# Designing a nanobody against ribosomal protein uL18

The target is large ribosomal subunit protein uL18 from Dehalococcoides mccartyi.

Target sequence: MAKVNAREARIVRHERLRKKVSGTEARPRLCVFRSIENIYTQVINDNCGSTLVQASTKDAELKAELDGKTKTEQAVVIGNLIAKRSLEAGISEVVFDRGGYKYHGRVKALAEAARSGGLKF

Starting nanobody, numbered sequentially along the chain: EVQLVESGGGLVQPGGSLTLSCAASGFTFSSYQNAWYRQAPGKKRELVAGIYTSGIALYMDSVKGRFTISRDNAKNSVYLQMNSLRAEDTAVYYCATLRERGGKYYPVWGQGTLVTVSS

Backbone model:
Amino acid sequence: MAKVNAREARIVRHERLRKKVSGTEARPRLCVFRSIENIYTQVINDNCGSTLVQASTKDAELKAELDGKTKTEQAVVIGNLIAKRSLEAGISEVVFDRGGYKYHGRVKALAEAARSGGLKF
Amino acid sequence: EVQLVESGGGLVQPGGSLTLSCAASGFTFSSYQNAWYRQAPGKKRELVAGIYTSGIALYMDSVKGRFTISRDNAKNSVYLQMNSLRAEDTAVYYCATLRERGGKYYPVWGQGTLVTVSS
């Protein structure tokens, strides 16, 4: 009759938990797309390419808040909004993808606002 | 000398389909975000769909579910598959790549291809 010692049982249980966590640990990608007039952002599940959350300067609910702001200030508003919507959707950690843009100006402003709004990246 | 050349526009009935193509020369498409814009008569040019360097797509609400953007890196080309076309999709469609340099953006545009949706 074979006995299972506590160390071997703990190791097996830990491996099962790690596999479950790894299968659900995909960090969605926070992407920035910049058009001529607007800035768009999406939180995307890399595994299937689905958009989980999005925000842009074209969102109707932002019209009054964006009025009179510079493009950089608008990027801050969008960063705050994508963080809020992500957290409401249960997403707290992302991988930031600056979309081929350099990390300064509007892209930096958006990213720093999203981080200040509670997204980890 | 960077160039984008659109093709595939034409006359189509409502509910029909068209595929637009954009061929790039002078640079590698896959290194940049690419987009399709359109300009309807009397309207300003608007974003229709974009494709990230990762290959993930962005669609405006007006075309989501009907249009598909894709990229073929071997052909250095970007495509827009347009299904379930409506009269309001009538426009000149432009391929564009937005580049950043020194914190400033500048677009590289194609010449445009006309899509007319009419019965």

All structures and binding effects described here come from computation, not from experiment.

## Around the target's F33 and R34

What happens when the nanobody takes L58->V and Y105->F together? The modelled interaction gets weaker. In the starting design, L58 in CDR2 rests against the target's F33, Y40 and Q42, while Y105 in CDR3 lies against its R34 and Y101. The mutations shorten one side chain and strip the hydroxyl from the other, but the variant cannot be placed reliably on the target, and neither can be blamed alone.

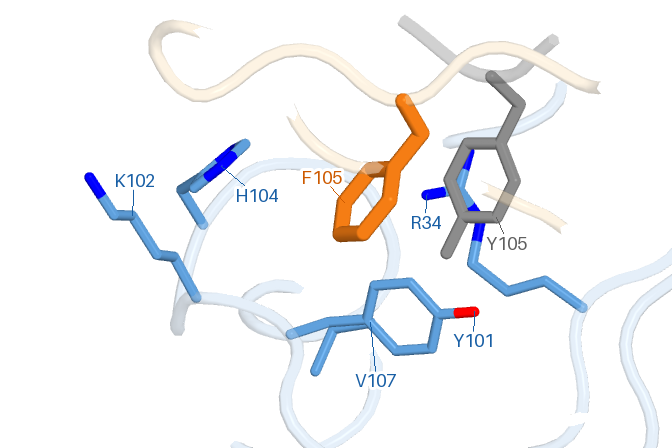
Y105->F is shown near the target's R34, Y101 and H104, with the old side chain in gray, the new one in orange and target residues in blue. Dashes in these pictures mark polar contacts in a single prediction; the text counts only contacts that most of the models share.

How does the nanobody respond to Q33->N in CDR1? This mutation is predicted to be deleterious. Q33 hydrogen-bonds to the target's Y101 and to the backbone of its V32 and G99, and also leans on F33. Asparagine offers the same amide on a shorter arm, so it may fall short of these partners, although there is no trustworthy structure to confirm that.

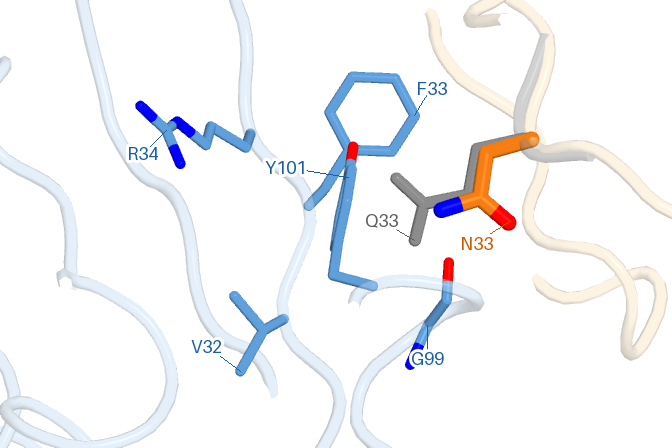
Q33->N is overlaid on the earlier design's pose, beside the target's V32, F33, G99 and Y101.

What does a positive charge in CDR3, Y105->R, do? It weakens the modelled interaction, so the starting design stays in place. The tyrosine it replaces sits against the target's R34 and Y101, and an arginine there would plausibly be repelled by R34. That remains an inference, because the variant settles into no convincing binding mode.

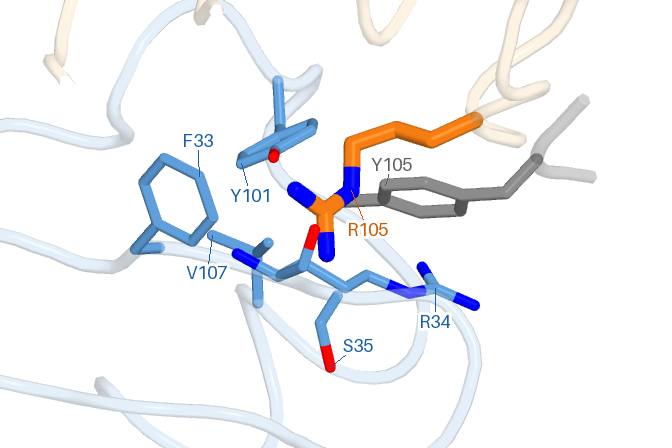
Y105->R is overlaid on the earlier design's pose, near the target's R34, S35 and Y101.

And a negative charge at the same position, Y105->E? The modelled interaction gets stronger, and this becomes the best design so far. Glutamate still lies along the target's R34 and now forms salt bridges with R34 and R106. The contact with the target's Y101 goes, as does a backbone hydrogen bond from the nanobody's G103 to the target's H104, but matching the charge of this basic patch appears to be worth more.

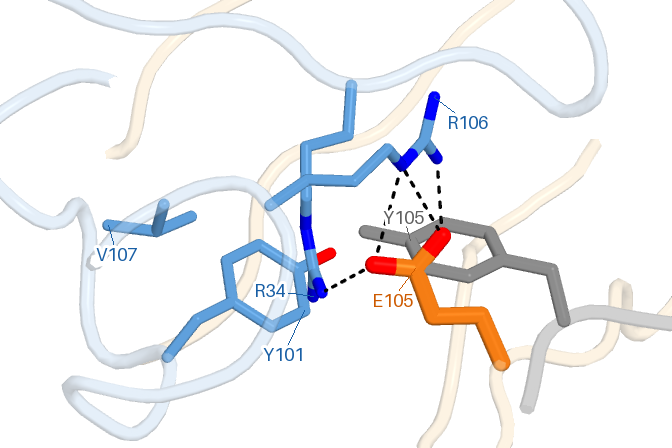
Y105->E is shown with the target's R34, Y101 and R106.

## CDR2 and the target's strands

How do N34->M and Y52->R fare as a pair? They are predicted to be beneficial, and both are carried forward. The nanobody's residue 34 only grazes the target's F33, before and after. R52 keeps the tyrosine's contacts with the target's C31 and F33 and its hydrogen bond to Q42, and adds a bond to the V32 backbone, which the nanobody's Q33 releases. The nanobody's I56 also reaches the target's C31. More visibly changes around position 52, but this round cannot separate the two mutations.

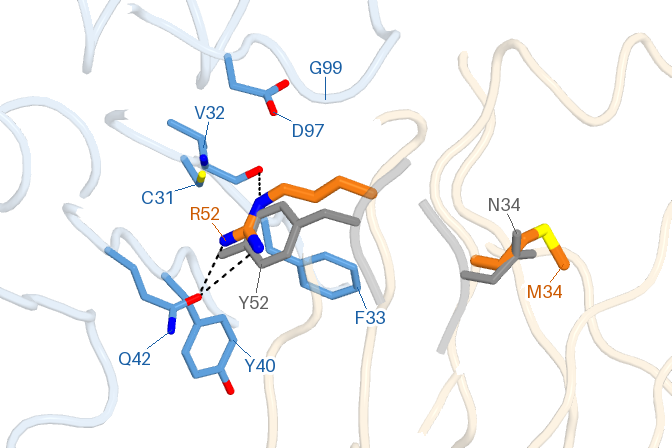
Y52->R and N34->M are shown with the target's C31, V32, F33 and Q42.

What if that arginine gives way to a small side chain, R52->T? The modelled interaction strengthens, and T52 joins the best design so far. Threonine loses the arginine's hydrogen bonds and merely brushes the target's V32 and F33. Its neighbours gain, however: T53 hydrogen-bonds to the target's G99 backbone, I56 meets the target's I44, and the A57 backbone bonds to the target's Q42. A compact residue here probably lets the whole loop settle against the surface.

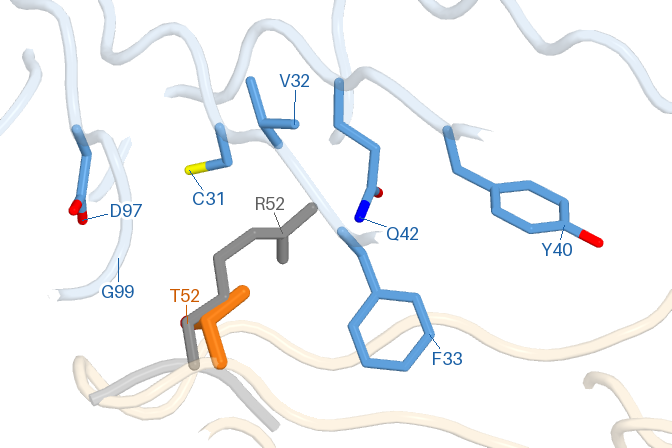
R52->T is shown with the target's V32, F33, Q42 and G99.

## Along the target's F33 to Y40

What comes of placing a large ring in CDR3 with L98->W? The prediction is that it is deleterious. L98 fits against the target's R34, S35 and I36, whereas tryptophan keeps only S35 and I36. Over in CDR2, T53 loses its hydrogen bond to the target's G99 backbone, which suggests that the extra bulk disturbs the fit beyond its own surroundings.

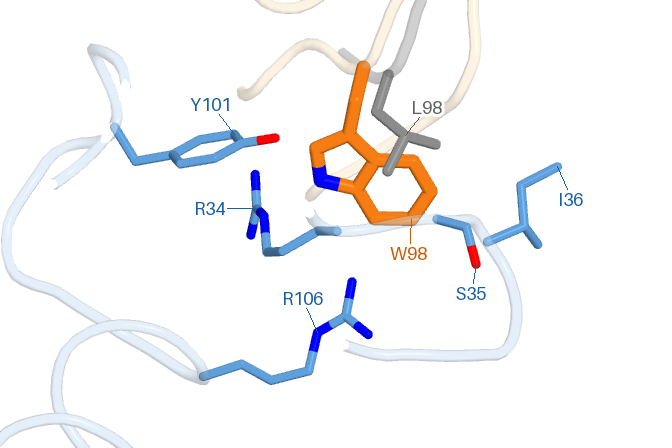
L98->W is shown with the target's R34, S35 and I36.

How about a ring in CDR1, Q33->Y? The modelled interaction gets much weaker. Like the glutamine in the best design so far, tyrosine touches the target's F33 and Y101 and bonds to the R34 backbone. The hydrogen bond to Y101 disappears, though, along with the bond from the nanobody's T53 to the target's G99. A new salt bridge between the nanobody's E100 and the target's K102 does not make up the difference. These modest changes only partly explain so large a drop.

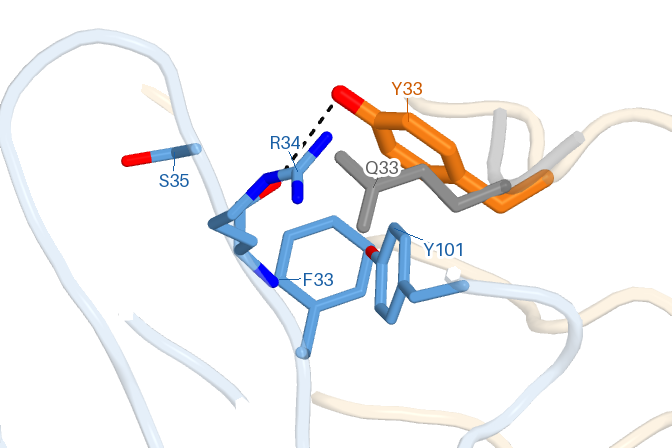
Q33->Y is shown with the target's F33, R34 and Y101.

Where do G50->D and P107->L lead? Together they are predicted to be strongly deleterious. The nanobody's G50 lies just within reach of the target's F33, and its P107 rests on the target's I36. Aspartate may push a charge against an aromatic surface, and losing proline may loosen CDR3. With no dependable structure for the variant, either or both could be responsible.

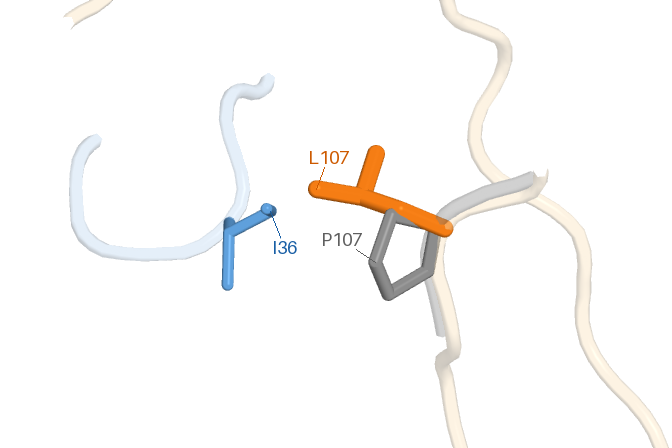
P107->L is overlaid on the earlier design's pose, next to the target's I36.

What is the effect of I56->V with L58->D in CDR2? The result is a weaker modelled interaction. Valine preserves the isoleucine's contacts with the target's C31 and I44. Aspartate stays against the target's Y40 but loses F33, and the nanobody's M60 also comes away from Y40, although its T52 gains contact with F33. A carboxylate is a poor substitute for leucine beside aromatic rings, making it the likelier cause, but it is not tested alone.

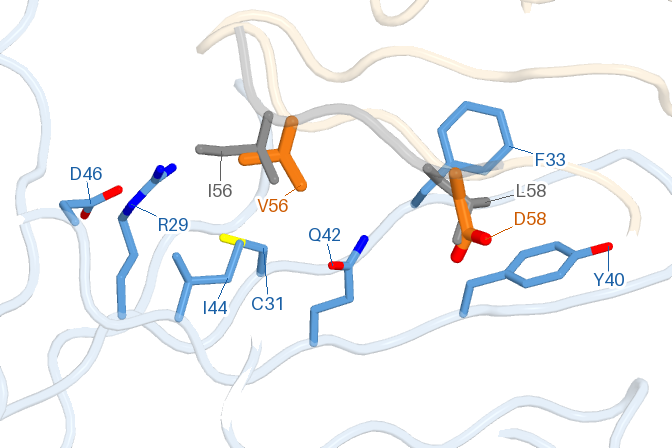
I56->V and L58->D are shown with the target's C31, F33, Y40 and I44.

What about two hydrophobic replacements, Q33->V and G50->F? This pair is predicted to be deleterious. Valine touches the target's Y101 but cannot make the glutamine's side-chain hydrogen bonds, and it loses the target's F33. The new phenylalanine presses against the target's F33, R34 and Y40, and the nanobody shifts: its L47 leaves F33, while its T52 and T53 rearrange around the target's G99. The added contacts seem to come at the expense of the existing fit.

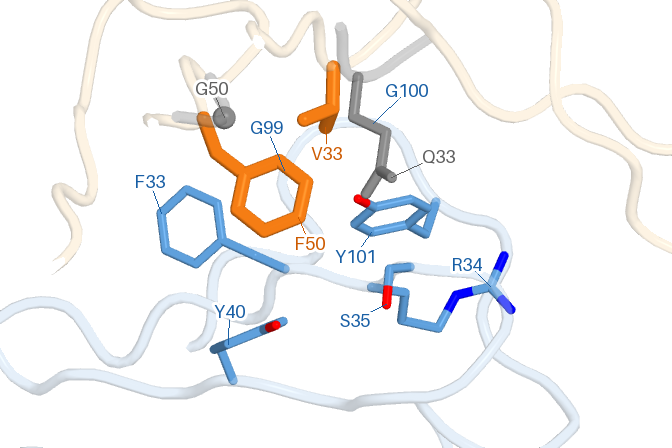
Q33->V and G50->F are shown with the target's F33, R34, Y40 and Y101.

## The basic patch and its aromatic neighbours

What follows from swapping an acid for an amide with E105->N? The modelled interaction weakens. Asparagine still hydrogen-bonds to the target's R34, but the salt bridges with R34 and R106 are gone, and the nanobody's T53 loses its hold on the target's G99. The comparison suggests that polarity alone does not replace the charge and reach of glutamate.

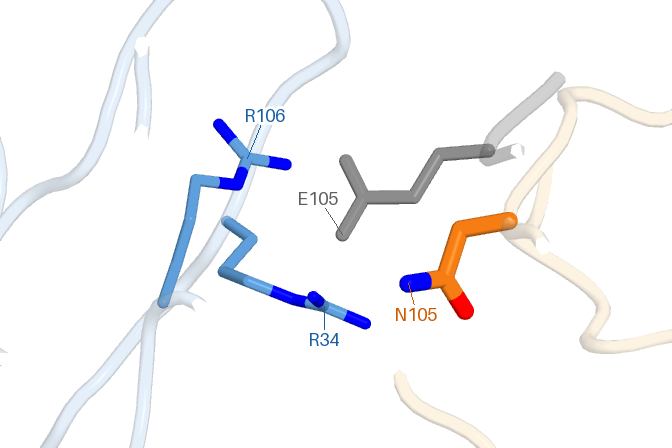
E105->N is shown with the target's R34 and R106.

How does E100->L, at another CDR3 glutamate, turn out? It is predicted to be about neutral and is not carried forward. A salt bridge with the target's R34 is traded for contact with its H104. Meanwhile the nanobody's S31 gains a backbone hydrogen bond with the target's Y101, its Q33 lets go of Y101, and its T53 loses the bond to the target's G99. Gains and losses appear to cancel, perhaps helped by E105 remaining to pair with R34.

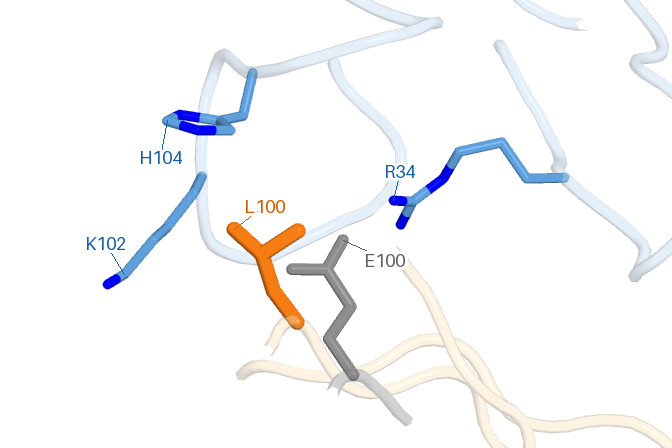
E100->L is shown with the target's R34, K102 and H104.

What do A35->L and E105->A do in combination? They make the modelled interaction weaker. Leucine at 35 reaches the target's F33, which alanine scarcely did, but the nanobody's L47 loses that same ring. Alanine at 105 has no charge for the target's R34 and R106 and hardly meets R34 at all. The nanobody's T53 also parts from the target's G99. The lost salt bridges are a plausible cause, though L35 may contribute.

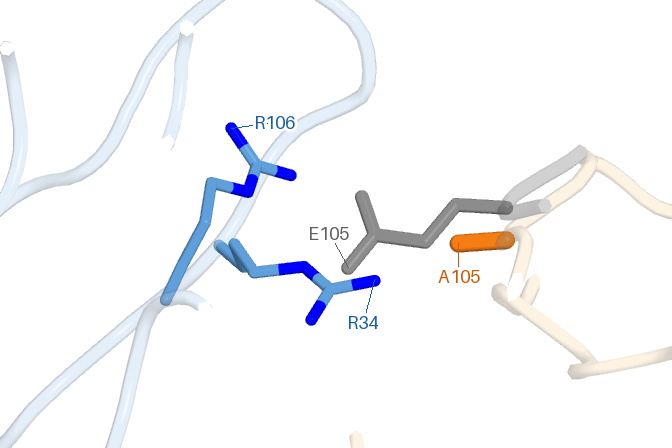
E105->A is shown with the target's R34 and R106.

How does the interface take G50->V with L58->H? The pair is predicted to be strongly deleterious. Locally the contacts look reasonable: valine meets the target's F33, and histidine keeps F33 and Y40 while adding a hydrogen bond to Q42. But the nanobody moves, and despite some new contacts elsewhere, its Q33 and L47 come off F33 and its T53 no longer rests on the target's G99. Position 50 may have little room for a side chain, although it is never mutated alone.

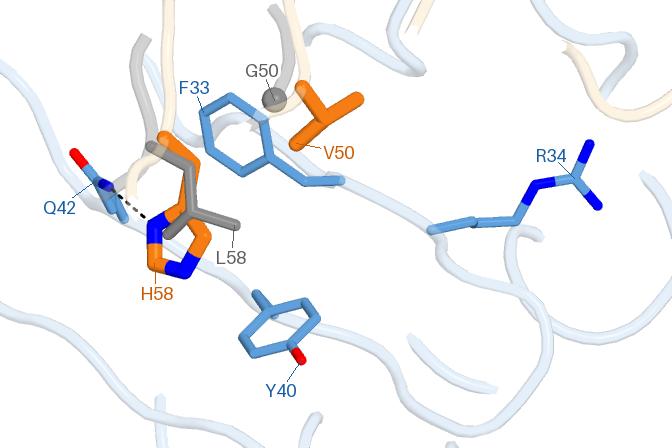
L58->H and G50->V are shown with the target's F33, Y40 and Q42.

What results from L98->S together with E105->L? The modelled interaction gets weaker. Serine gives up the leucine's fit against the target's R34, S35 and I36, leaving only a glancing touch on I36. Leucine at 105 lies against the target's R34 and Y101, much as the original tyrosine did, but cannot form salt bridges. The nanobody's T53 again loses the target's G99. Either mutation could account for the decline.

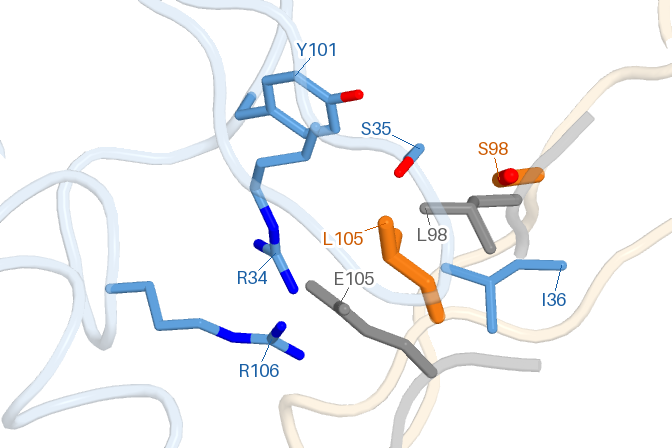
E105->L and L98->S are shown with the target's R34, I36, Y101 and R106.

## CDR1, CDR2 and the target's N-terminal helix

What happens with S31->L in CDR1 and T52->P in CDR2? They are predicted to be beneficial, and both are kept. Serine only skims the target's G100, whereas leucine lies against E8, I11 and V12 on the target's helix and makes a backbone hydrogen bond with G100. Proline sits on the target's F33. The nanobody shifts, and its T28 and Y32 gain hydrogen bonds to the target's E8.

In exchange, Q33 loses its side-chain bond to the target's Y101, T53 its bond to the target's G99, and I56 its contact with the target's C31. Covering a hydrophobic stretch of helix, with a compact ring against F33, plausibly outweighs these losses, but the credit belongs to the pair.

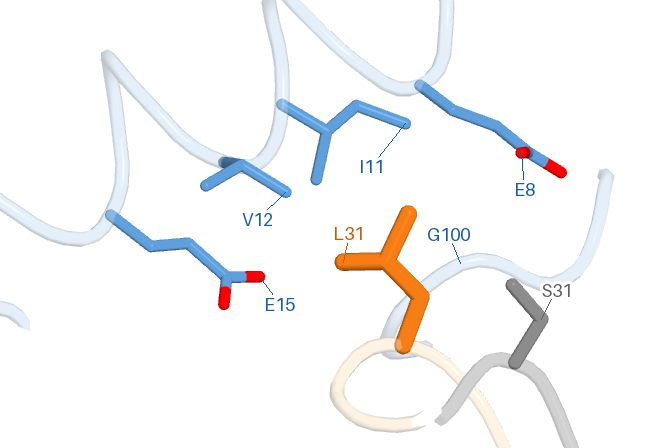
S31->L is shown with the target's E8, I11, V12 and G100.

## What uL18 wants from a binder

That round gives the best design overall. It differs from the start by S31->L, N34->M, Y52->P and Y105->E, and its modelled interaction is far stronger, with a confidently predicted interface.

Final nanobody: EVQLVESGGGLVQPGGSLTLSCAASGFTFSLYQMAWYRQAPGKKRELVAGIPTSGIALYMDSVKGRFTISRDNAKNSVYLQMNSLRAEDTAVYYCATLRERGGKEYPVWGQGTLVTVSS

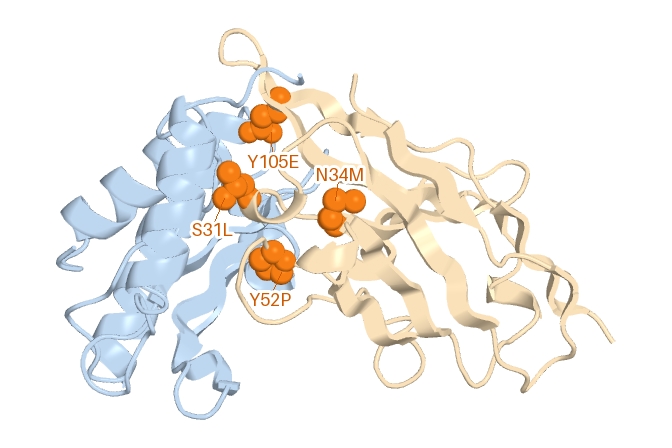
The whole final complex is shown with the target in pale blue, the nanobody in pale orange and the side chains that differ from the start as orange spheres.

The predictions favor a hydrophobic centre with matched charge beside it. The nanobody's L47 and L58 cover the target's F33 and Y40, its P107 and W109 cover the target's I36, and its L98 lies along the target's R34. Position 105 does best as a glutamate facing the target's R34 and R106, while the glutamate at 100 appears replaceable. Position 33 favors glutamine, which combines reach with hydrogen bonding. A compact residue suits position 52, and proline there, paired with leucine at 31, extends the interface onto the target's helix.

The predictions argue against a positive or uncharged residue at 105, asparagine or tyrosine at 33, and tryptophan at 98. Less certainly, since these mutations come only in pairs, they also favor keeping leucine at 58 and leaving position 50 as glycine.